# Designing a minibinder against Pontibacillus RNase H

How does a small protein grip a surface crowded with charge? This site on RNase H from Pontibacillus mixes lysines, arginines and glutamates with a few hydrophobic side chains. Water already suits the charged groups, so a binder must repay the cost of displacing it with well-placed salt bridges, hydrogen bonds and packing.

Target sequence: MTNHEQIKDEIYALETKLLKPEIRASRDELDQLIADDFWEFGSSGESFGKENVLERLPKVKRAEGFSVSDFDARLLASDVVLTTFKTYKASKDQHALRSSIWKKNNGHWQMTFHQGTLIVQ

Starting binder, 76 residues: DWSEEIMDAIENAKTDKERYDDLEELYYVVRYGDLAGIDLDPAERREIYDFLKRLLPKVKDEKVRAMIREIIRLLQ

A model of the two together, with the target as the first chain:
Amino acid sequence: MTNHEQIKDEIYALETKLLKPEIRASRDELDQLIADDFWEFGSSGESFGKENVLERLPKVKRAEGFSVSDFDARLLASDVVLTTFKTYKASKDQHALRSSIWKKNNGHWQMTFHQGTLIVQ
Amino acid sequence: DWSEEIMDAIENAKTDKERYDDLEELYYVVRYGDLAGIDLDPAERREIYDFLKRLLPKVKDEKVRAMIREIIRLLQ
Repeated sequence: MTNHEQIKDEIYALETKLLKPEIRASRDELDQLIADDFWEFGSSGESFGKENVLERLPKVKRAEGFSVSDFDARLLASDVVLTTFKTYKASKDQHALRSSIWKKNNGHWQMTFHQGTLIVQ
Repeated sequence: DWSEEIMDAIENAKTDKERYDDLEELYYVVRYGDLAGIDLDPAERREIYDFLKRLLPKVKDEKVRAMIREIIRLLQ
């Protein structure tokens, strides 16, 4: 397995870890996964930083599962990865396109940017 | 369906605290959505808006009313 493939598998695991209800309910787990300089453009048209994520995600208790497809990871620098992927929520037949930037800080990959775009129809 | 579950929970809450806690969850999804994996489409936003407009006159507790009004404002 190449170094690029190892990083891609690691980032995929982190992206999917962030989607797990038990991780999203834990401020400590979120703090480890989200970079201090994190910024997000939400599908609502709002933008927010790390403290909003750590505050809001544990409050969403009725999370529904969704699946990830079309995952790709591009190593933009030795310590920066861009991900693109699609999510699907079967209960609503809802698709979204997503992108994230992961940066390696002190030996750990942390998400520094996320954007989701709902696919209507 | 998350939106149906949350609206049902809010409507049938037994106490003002329970209703407020469920409204707070709804608030965060309406306000901040994306990393939660709960993205509300326009039809769902409209349904929630109509539900809250019907609910507000039935609620007496001012903290609960204030939260309902804030969510309505976000959905306009």

The structures and binding effects here, however plausible, are computed predictions and not measurements. A script picks the mutations, all in the binder. Each variant is built on and compared with the working design, the best so far, and replaces it only by ranking higher. The starting design has no reliably predicted position on the target, so at first we have no contacts to read.

## The binder's second helix and the loop beyond

Q: L40Y/E44D puts an aromatic ring in the loop and shortens an acid in the third helix. What do you expect?

A: The pair is predicted to be neutral. The model still cannot place the binder, and both mutations are dropped.

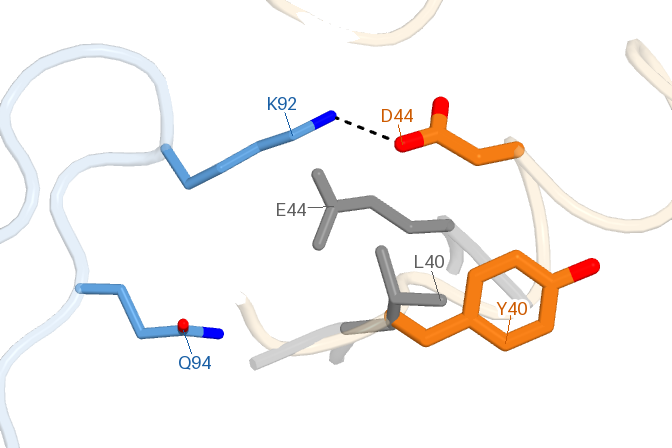
L40Y/E44D near target Lys92 and Gln94, with old side chains gray, new ones orange and target residues blue, as in every close-up. Throughout, dashed lines are the polar contacts of just the one model drawn; the text counts only contacts that most of the models share.

Q: E24S trades a long acid in the second helix for a small hydroxyl. How does that fare?

A: It ranks lower, and the binder remains unplaced. Serine favors helices less than glutamate does, which may contribute, but there are no contacts to check.

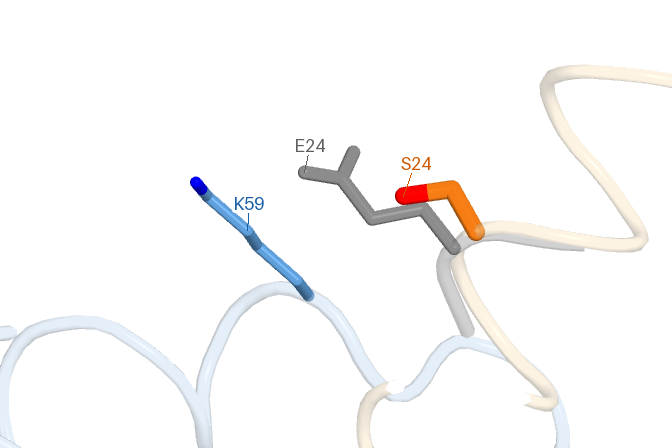
E24S with target Lys59.

Q: What if D39A strips a negative charge from the loop?

A: The ranking hardly moves. No dependable complex emerges, and the binder keeps Asp39.

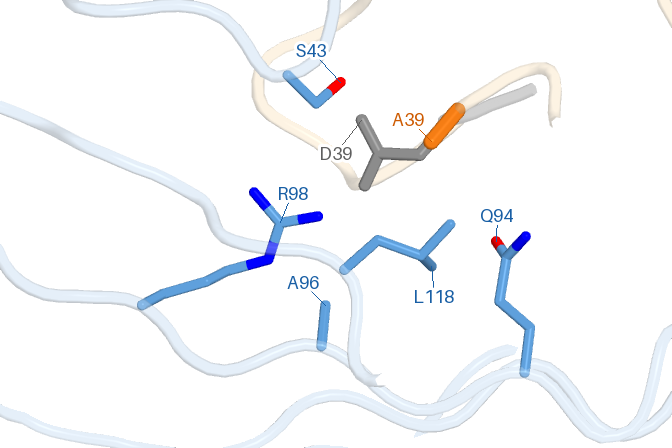
D39A with target Ser43, Gln94, Ala96, Arg98 and Leu118.

Q: E25D/I38E shortens a helical acid and turns a hydrophobic loop residue acidic. Which way does it go?

A: The predicted effect is negative. With neither design convincingly docked, we cannot assign the loss to either mutation.

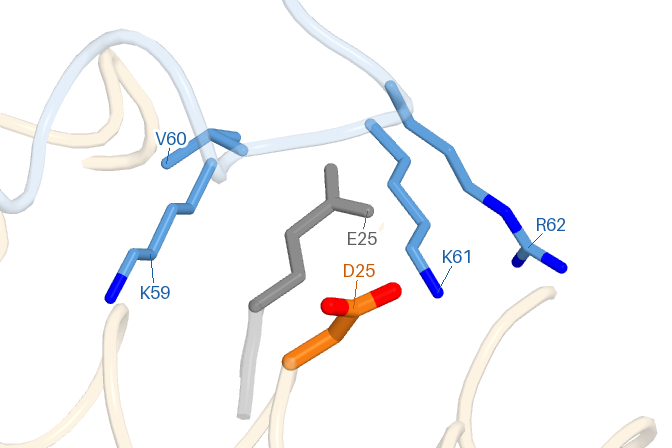
E25D with target Lys59, Val60, Lys61 and Arg62.

Q: L35A cuts a loop leucine back to a methyl group. What follows?

A: This variant scores above the start and becomes the working design. A credible binding arrangement appears, with binder Ala35 just grazing target Glu40, Arg56 and Leu57. Since alanine contributes so little contact, the likely benefit is the removal of bulk that kept the loop from settling.

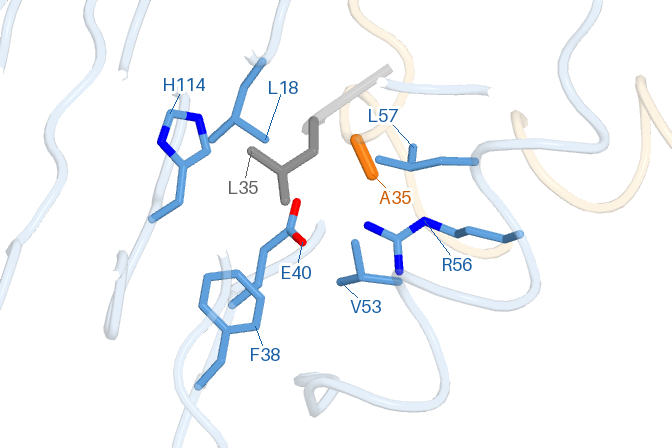
L35A with target residues including Glu40, Arg56 and Leu57.

## Binder position 25 and the loop

Q: Binder Glu25 now rests against target Val60, hydrogen-bonds to the backbone of Lys61 and Arg62, and forms a salt bridge with Arg62. What happens when E25V/A35I puts branched hydrophobic residues here and at the lightly touching Ala35?

A: The variant ranks far lower, and the docking becomes uncertain. Valine cannot make the acid's polar bonds, and isoleucine restores bulk at position 35. Either could be responsible.

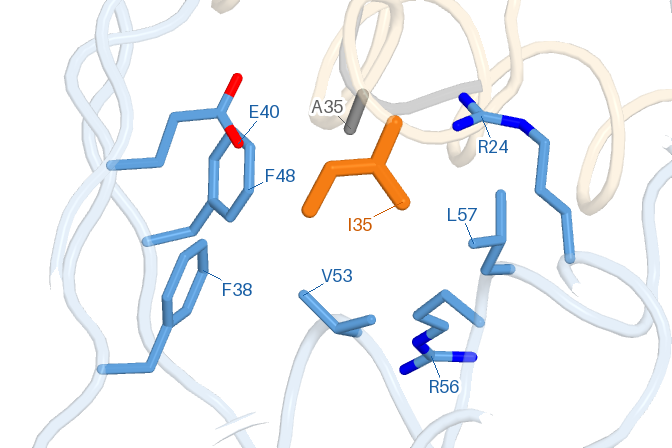
A35I with target residues including Glu40, Phe48, Arg56 and Leu57.

Q: E25R/L40F reverses the charge at that same glutamate and enlarges binder Leu40, which only brushes target Leu118. What is your prediction?

A: The pair is predicted to be strongly deleterious, leaving no trustworthy complex. An arginine facing target Arg62 would replace attraction with repulsion, though the phenylalanine may share the blame.

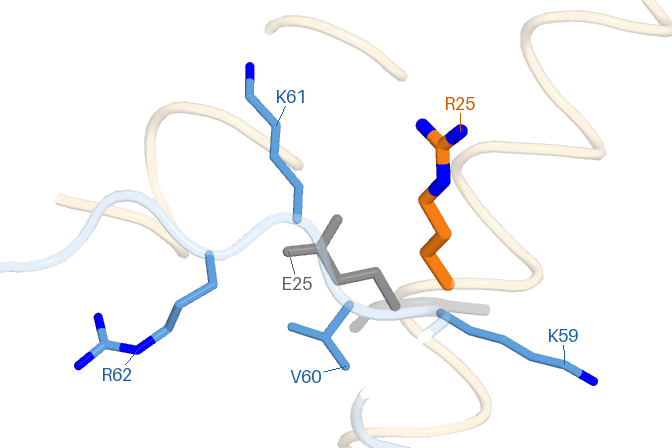
E25R with target Lys59, Val60, Lys61 and Arg62.

Q: Binder Ala36 hydrogen-bonds through its backbone to target Arg24, while binder Asp39 pairs with target Arg98 and lies against Leu118. How does A36V/D39V compare?

A: It scores far above the working design, and both valines are carried forward. The binder shifts, setting Val36 against target Arg56, Leu57 and Val60, and Val39 against Gln94 and Leu118. Binder Asp34 also reaches target Leu118, and the backbones of binder Ala35 and Gly37 bond to target Arg56 and Lys89, respectively.

Besides the Asp39 salt bridge, the binder gives up Asp1's pairing with target Lys92 and Tyr32's packing on target Asn52. Better nonpolar packing and a better seated loop probably outweigh these losses, but neither valine can take sole credit.

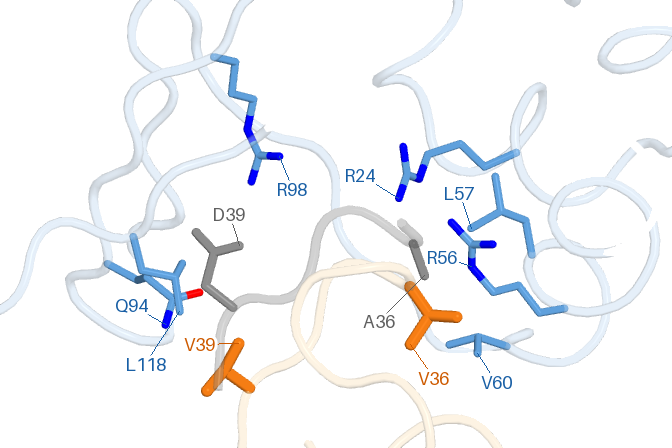
A36V/D39V with target residues including Arg56, Leu57, Val60, Gln94 and Leu118.

Q: Binder Glu25 lies along target Val60, Lys61 and Arg62, with its backbone-directed hydrogen bonds and salt bridge intact. E25D, on its own this time, keeps the charge and removes one methylene. How much does that matter?

A: The predicted effect is strongly negative, and the model no longer settles on a placement. Aspartate is probably too short to reach both the target backbone and Arg62. A need for this exact length and charge fits every replacement tried here.

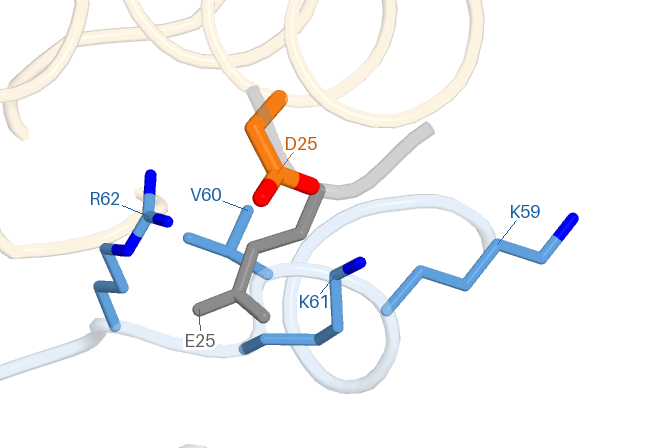
E25D with target Lys59, Val60, Lys61 and Arg62.

Q: Binder Ile6 leans on target Arg62. Binder Asp34 hydrogen-bonds to target Ser43, touches Leu118 and forms a salt bridge with Arg98. What does I6Q/D34L do?

A: It ranks far lower. Gln6 hydrogen-bonds to target Arg62, Leu34 packs against target Ala96, Gly116, Thr117 and Leu118, and a few contacts form elsewhere. However, binder Ala35, Val36 and Gly37 each lose an interaction. Asp34's polar bonds may hold the loop in register, although the change at position 6 prevents a clean verdict.

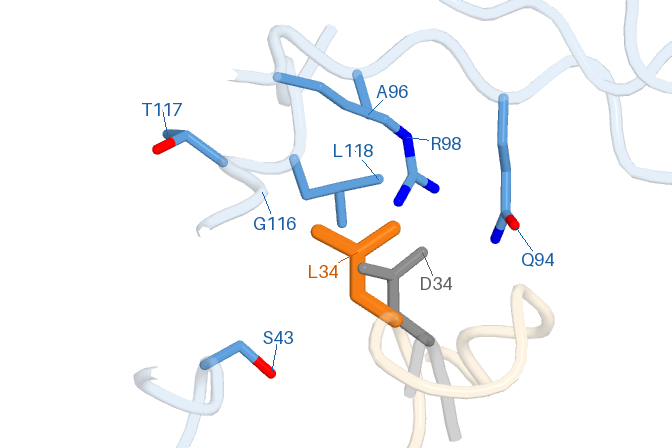
D34L with target residues including Ser43, Ala96, Arg98 and Leu118.

## The binder's fourth helix

Q: Binder Leu74 has no lasting contact with the target. What should we expect from the more flexible side chain of L74M?

A: The mutation is predicted to be beneficial and joins the working design. Met74 makes no lasting contact either, so the interface does not explain the gain. An effect on the binder's own packing is one possibility.

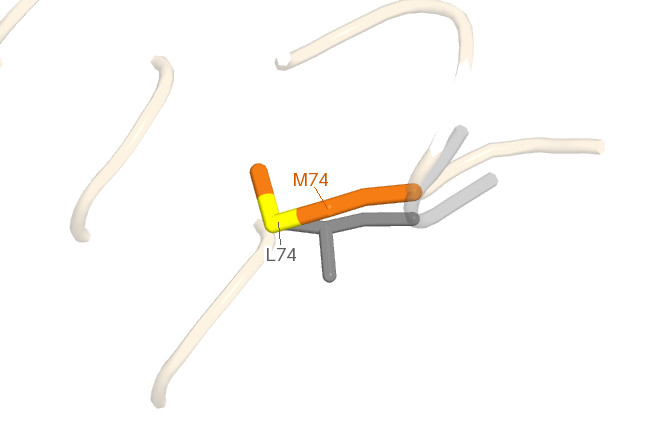
L74M, with no target residue near enough to draw.

## The surface around target Arg56

Q: Binder Tyr32 lies against target Phe48 and Arg56 and hydrogen-bonds to Asn52. Y32Q offers a polar amide in place of the ring. Where does it rank?

A: Far below the working design. Gln32 still touches both packing partners, but its hydrogen bond goes to target Arg56. Binder Asp34 gains a bond to the backbone of target Ser43, while binder Ala35 stops packing on Arg56. A slim amide probably covers this patch less well than a broad ring.

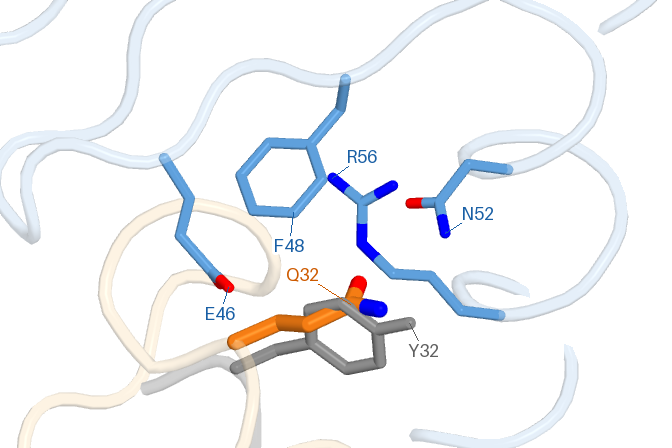
Y32Q with target Glu46, Phe48, Asn52 and Arg56.

Q: Binder Val36 sits against target Arg56 and Val60. What comes of the long, charged side chain of V36K?

A: It is predicted to weaken binding greatly, and no reliable docking survives. Lysine likely brings too much length and an unwelcome positive charge to a partly nonpolar spot beside an arginine.

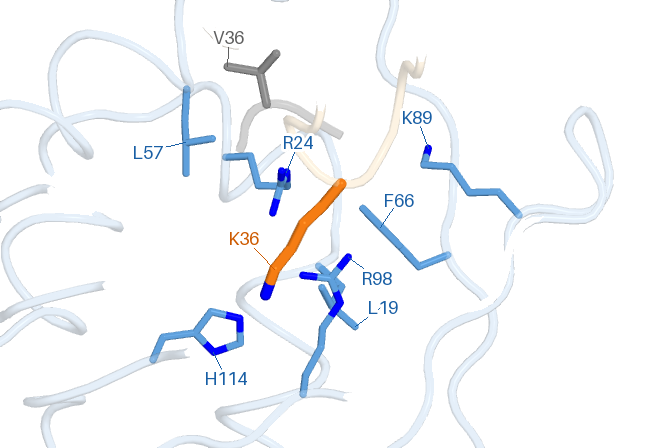
V36K laid onto the earlier design's pose, with target residues including Arg24, Leu57, Lys89 and Arg98.

Q: E5A/Y32K trims binder Glu5, which scarcely meets target Arg62, and puts lysine where Tyr32 contacts target Phe48, Asn52 and Arg56. What is the result?

A: The variant scores far below the working design. Ala5 remains marginal, and Lys32 keeps only the packing on target Arg56. Binder Trp2 gains contact with target Glu64, but binder Glu24, Tyr28 and Arg31 lose interactions. Like charges also approach: binder Arg31 nears target Arg56, and binder Asp34 nears target Glu40. Losing the ring is the likelier cause, though it is not isolated here.

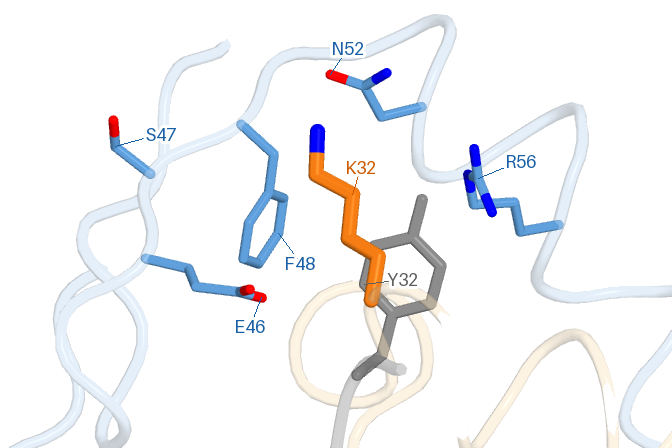
Y32K with target Glu46, Ser47, Phe48, Asn52 and Arg56.

Q: Y32L gives the same position, between target Phe48, Asn52 and Arg56, a purely hydrophobic side chain. How does it compare with tyrosine?

A: Leucine is predicted to be strongly deleterious, and the binder loses its defined position. Taken together, the three replacements suggest that this spot needs tyrosine's combination of a flat ring and a hydrogen-bonding tip.

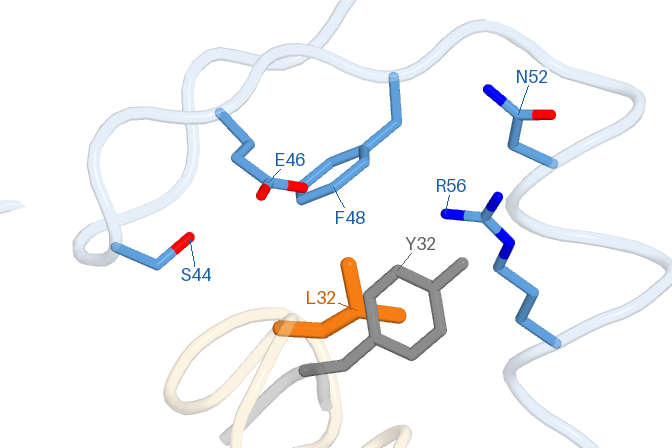
Y32L with target Ser44, Glu46, Phe48, Asn52 and Arg56.

## The binder's first two helices

Q: Target Arg62 has binder Ile6 packed against it and binder Asp22 as a salt-bridge partner. What does I6M/D22N change?

A: Very little in the ranking, so the working design stays. Met6 preserves the packing, and Asn22 offers a hydrogen bond in place of the salt bridge. These contacts seem tolerant of conservative changes, perhaps because binder Glu25 still supplies a countercharge.

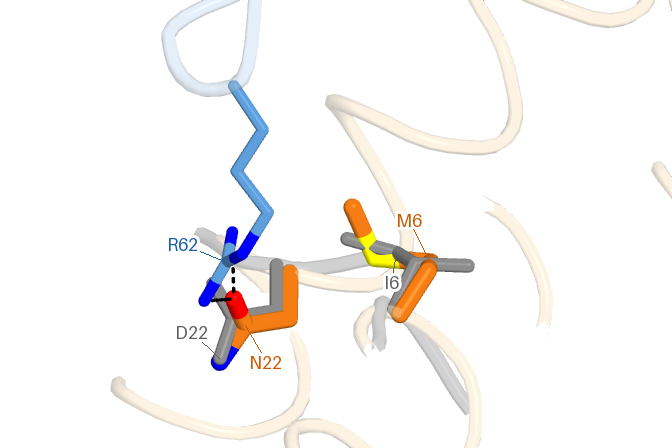
I6M/D22N with target Arg62.

Q: Binder Ser3 has no persistent target contact, while binder Glu24 both packs against target Lys59 and forms a salt bridge with it. How does S3A/E24I fare?

A: The predicted effect is positive, and both mutations are kept. Ala3 stays out of contact, and Ile24 packs on Lys59 without the charge pairing. Binder Trp2 gains packing on target Glu64, and the backbone of binder Val36 bonds to target Arg24.

Lysine's hydrocarbon stem may suit a sizeable neighbor, charged or not, which would fit the earlier loss with serine. Alanine may also steady the first helix, and we cannot separate the two effects.

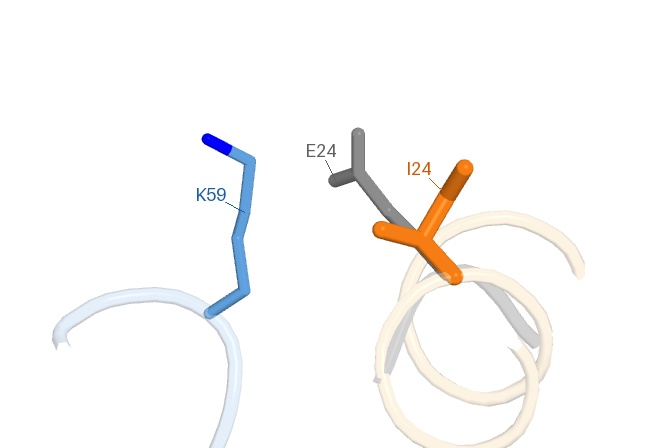
E24I with target Lys59.

Q: I6R/Y28S replaces the isoleucine against target Arg62, along with binder Tyr28, which hydrogen-bonds to target Glu55 and covers Arg56 and Lys59. What do you expect?

A: This variant ranks far lower and cannot be placed with confidence. Arg6 would set one positive charge against another, and Ser28 would leave two long side chains uncovered. Either could account for the loss.

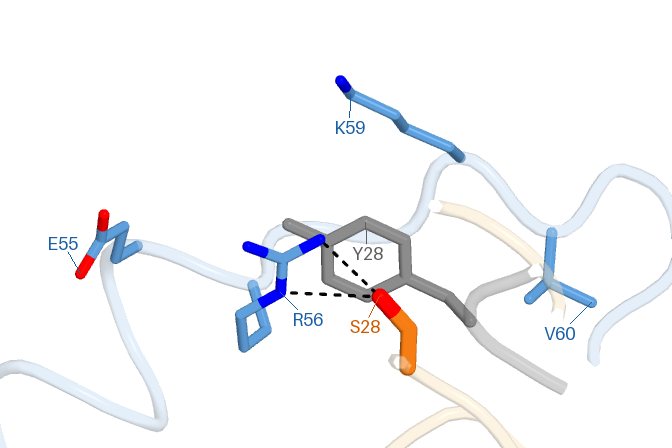
Y28S with target Glu55, Arg56, Lys59 and Val60.

## The interface as a whole

The best design carries S3A/E24I/L35A/A36V/D39V/L74M. It ranks far above the start, and its interface is predicted with confidence.

Final binder: DWAEEIMDAIENAKTDKERYDDLIELYYVVRYGDAVGIVLDPAERREIYDFLKRLLPKVKDEKVRAMIREIIRMLQ

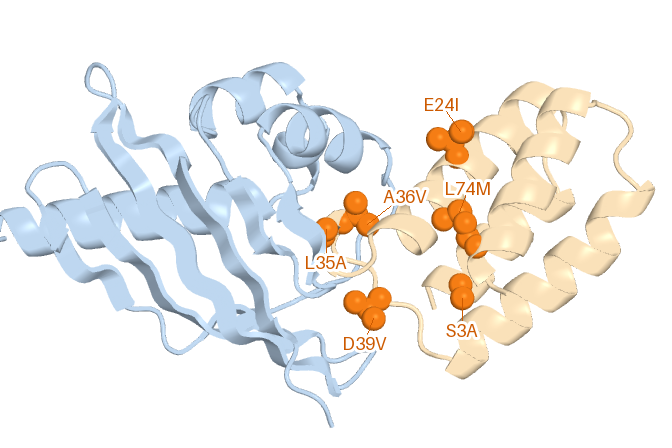
The final complex, with the target pale blue, the binder pale orange and side chains that differ from the start as orange spheres.

What does this target want? The predictions favor a binder whose second helix and following loop cover the target from Glu55 to Arg62. The clearest requirements are glutamate at binder position 25, reaching the target backbone and Arg62, and tyrosine at 32, spanning target Phe48, Asn52 and Arg56. In the loop, they favor a small residue at 35 and a compact hydrophobic one at 36.

Evidence from paired mutations also supports Tyr28, Asp34 facing target Ser43 and Arg98, and nonpolar side chains at binder positions 6, 24 and 39, although Val39 has no steady contact in the final model. Binder Arg31 and Glu44 add salt bridges to target Glu46 and Lys92, but their individual value is untested.

The predictions argue against shortening Glu25, removing either tyrosine ring, crowding position 35, or bringing positive charge up to target Arg56 and Arg62. On this charged surface, they favor a few precisely placed acids, with nonpolar packing along the stems of the target's lysines and arginines.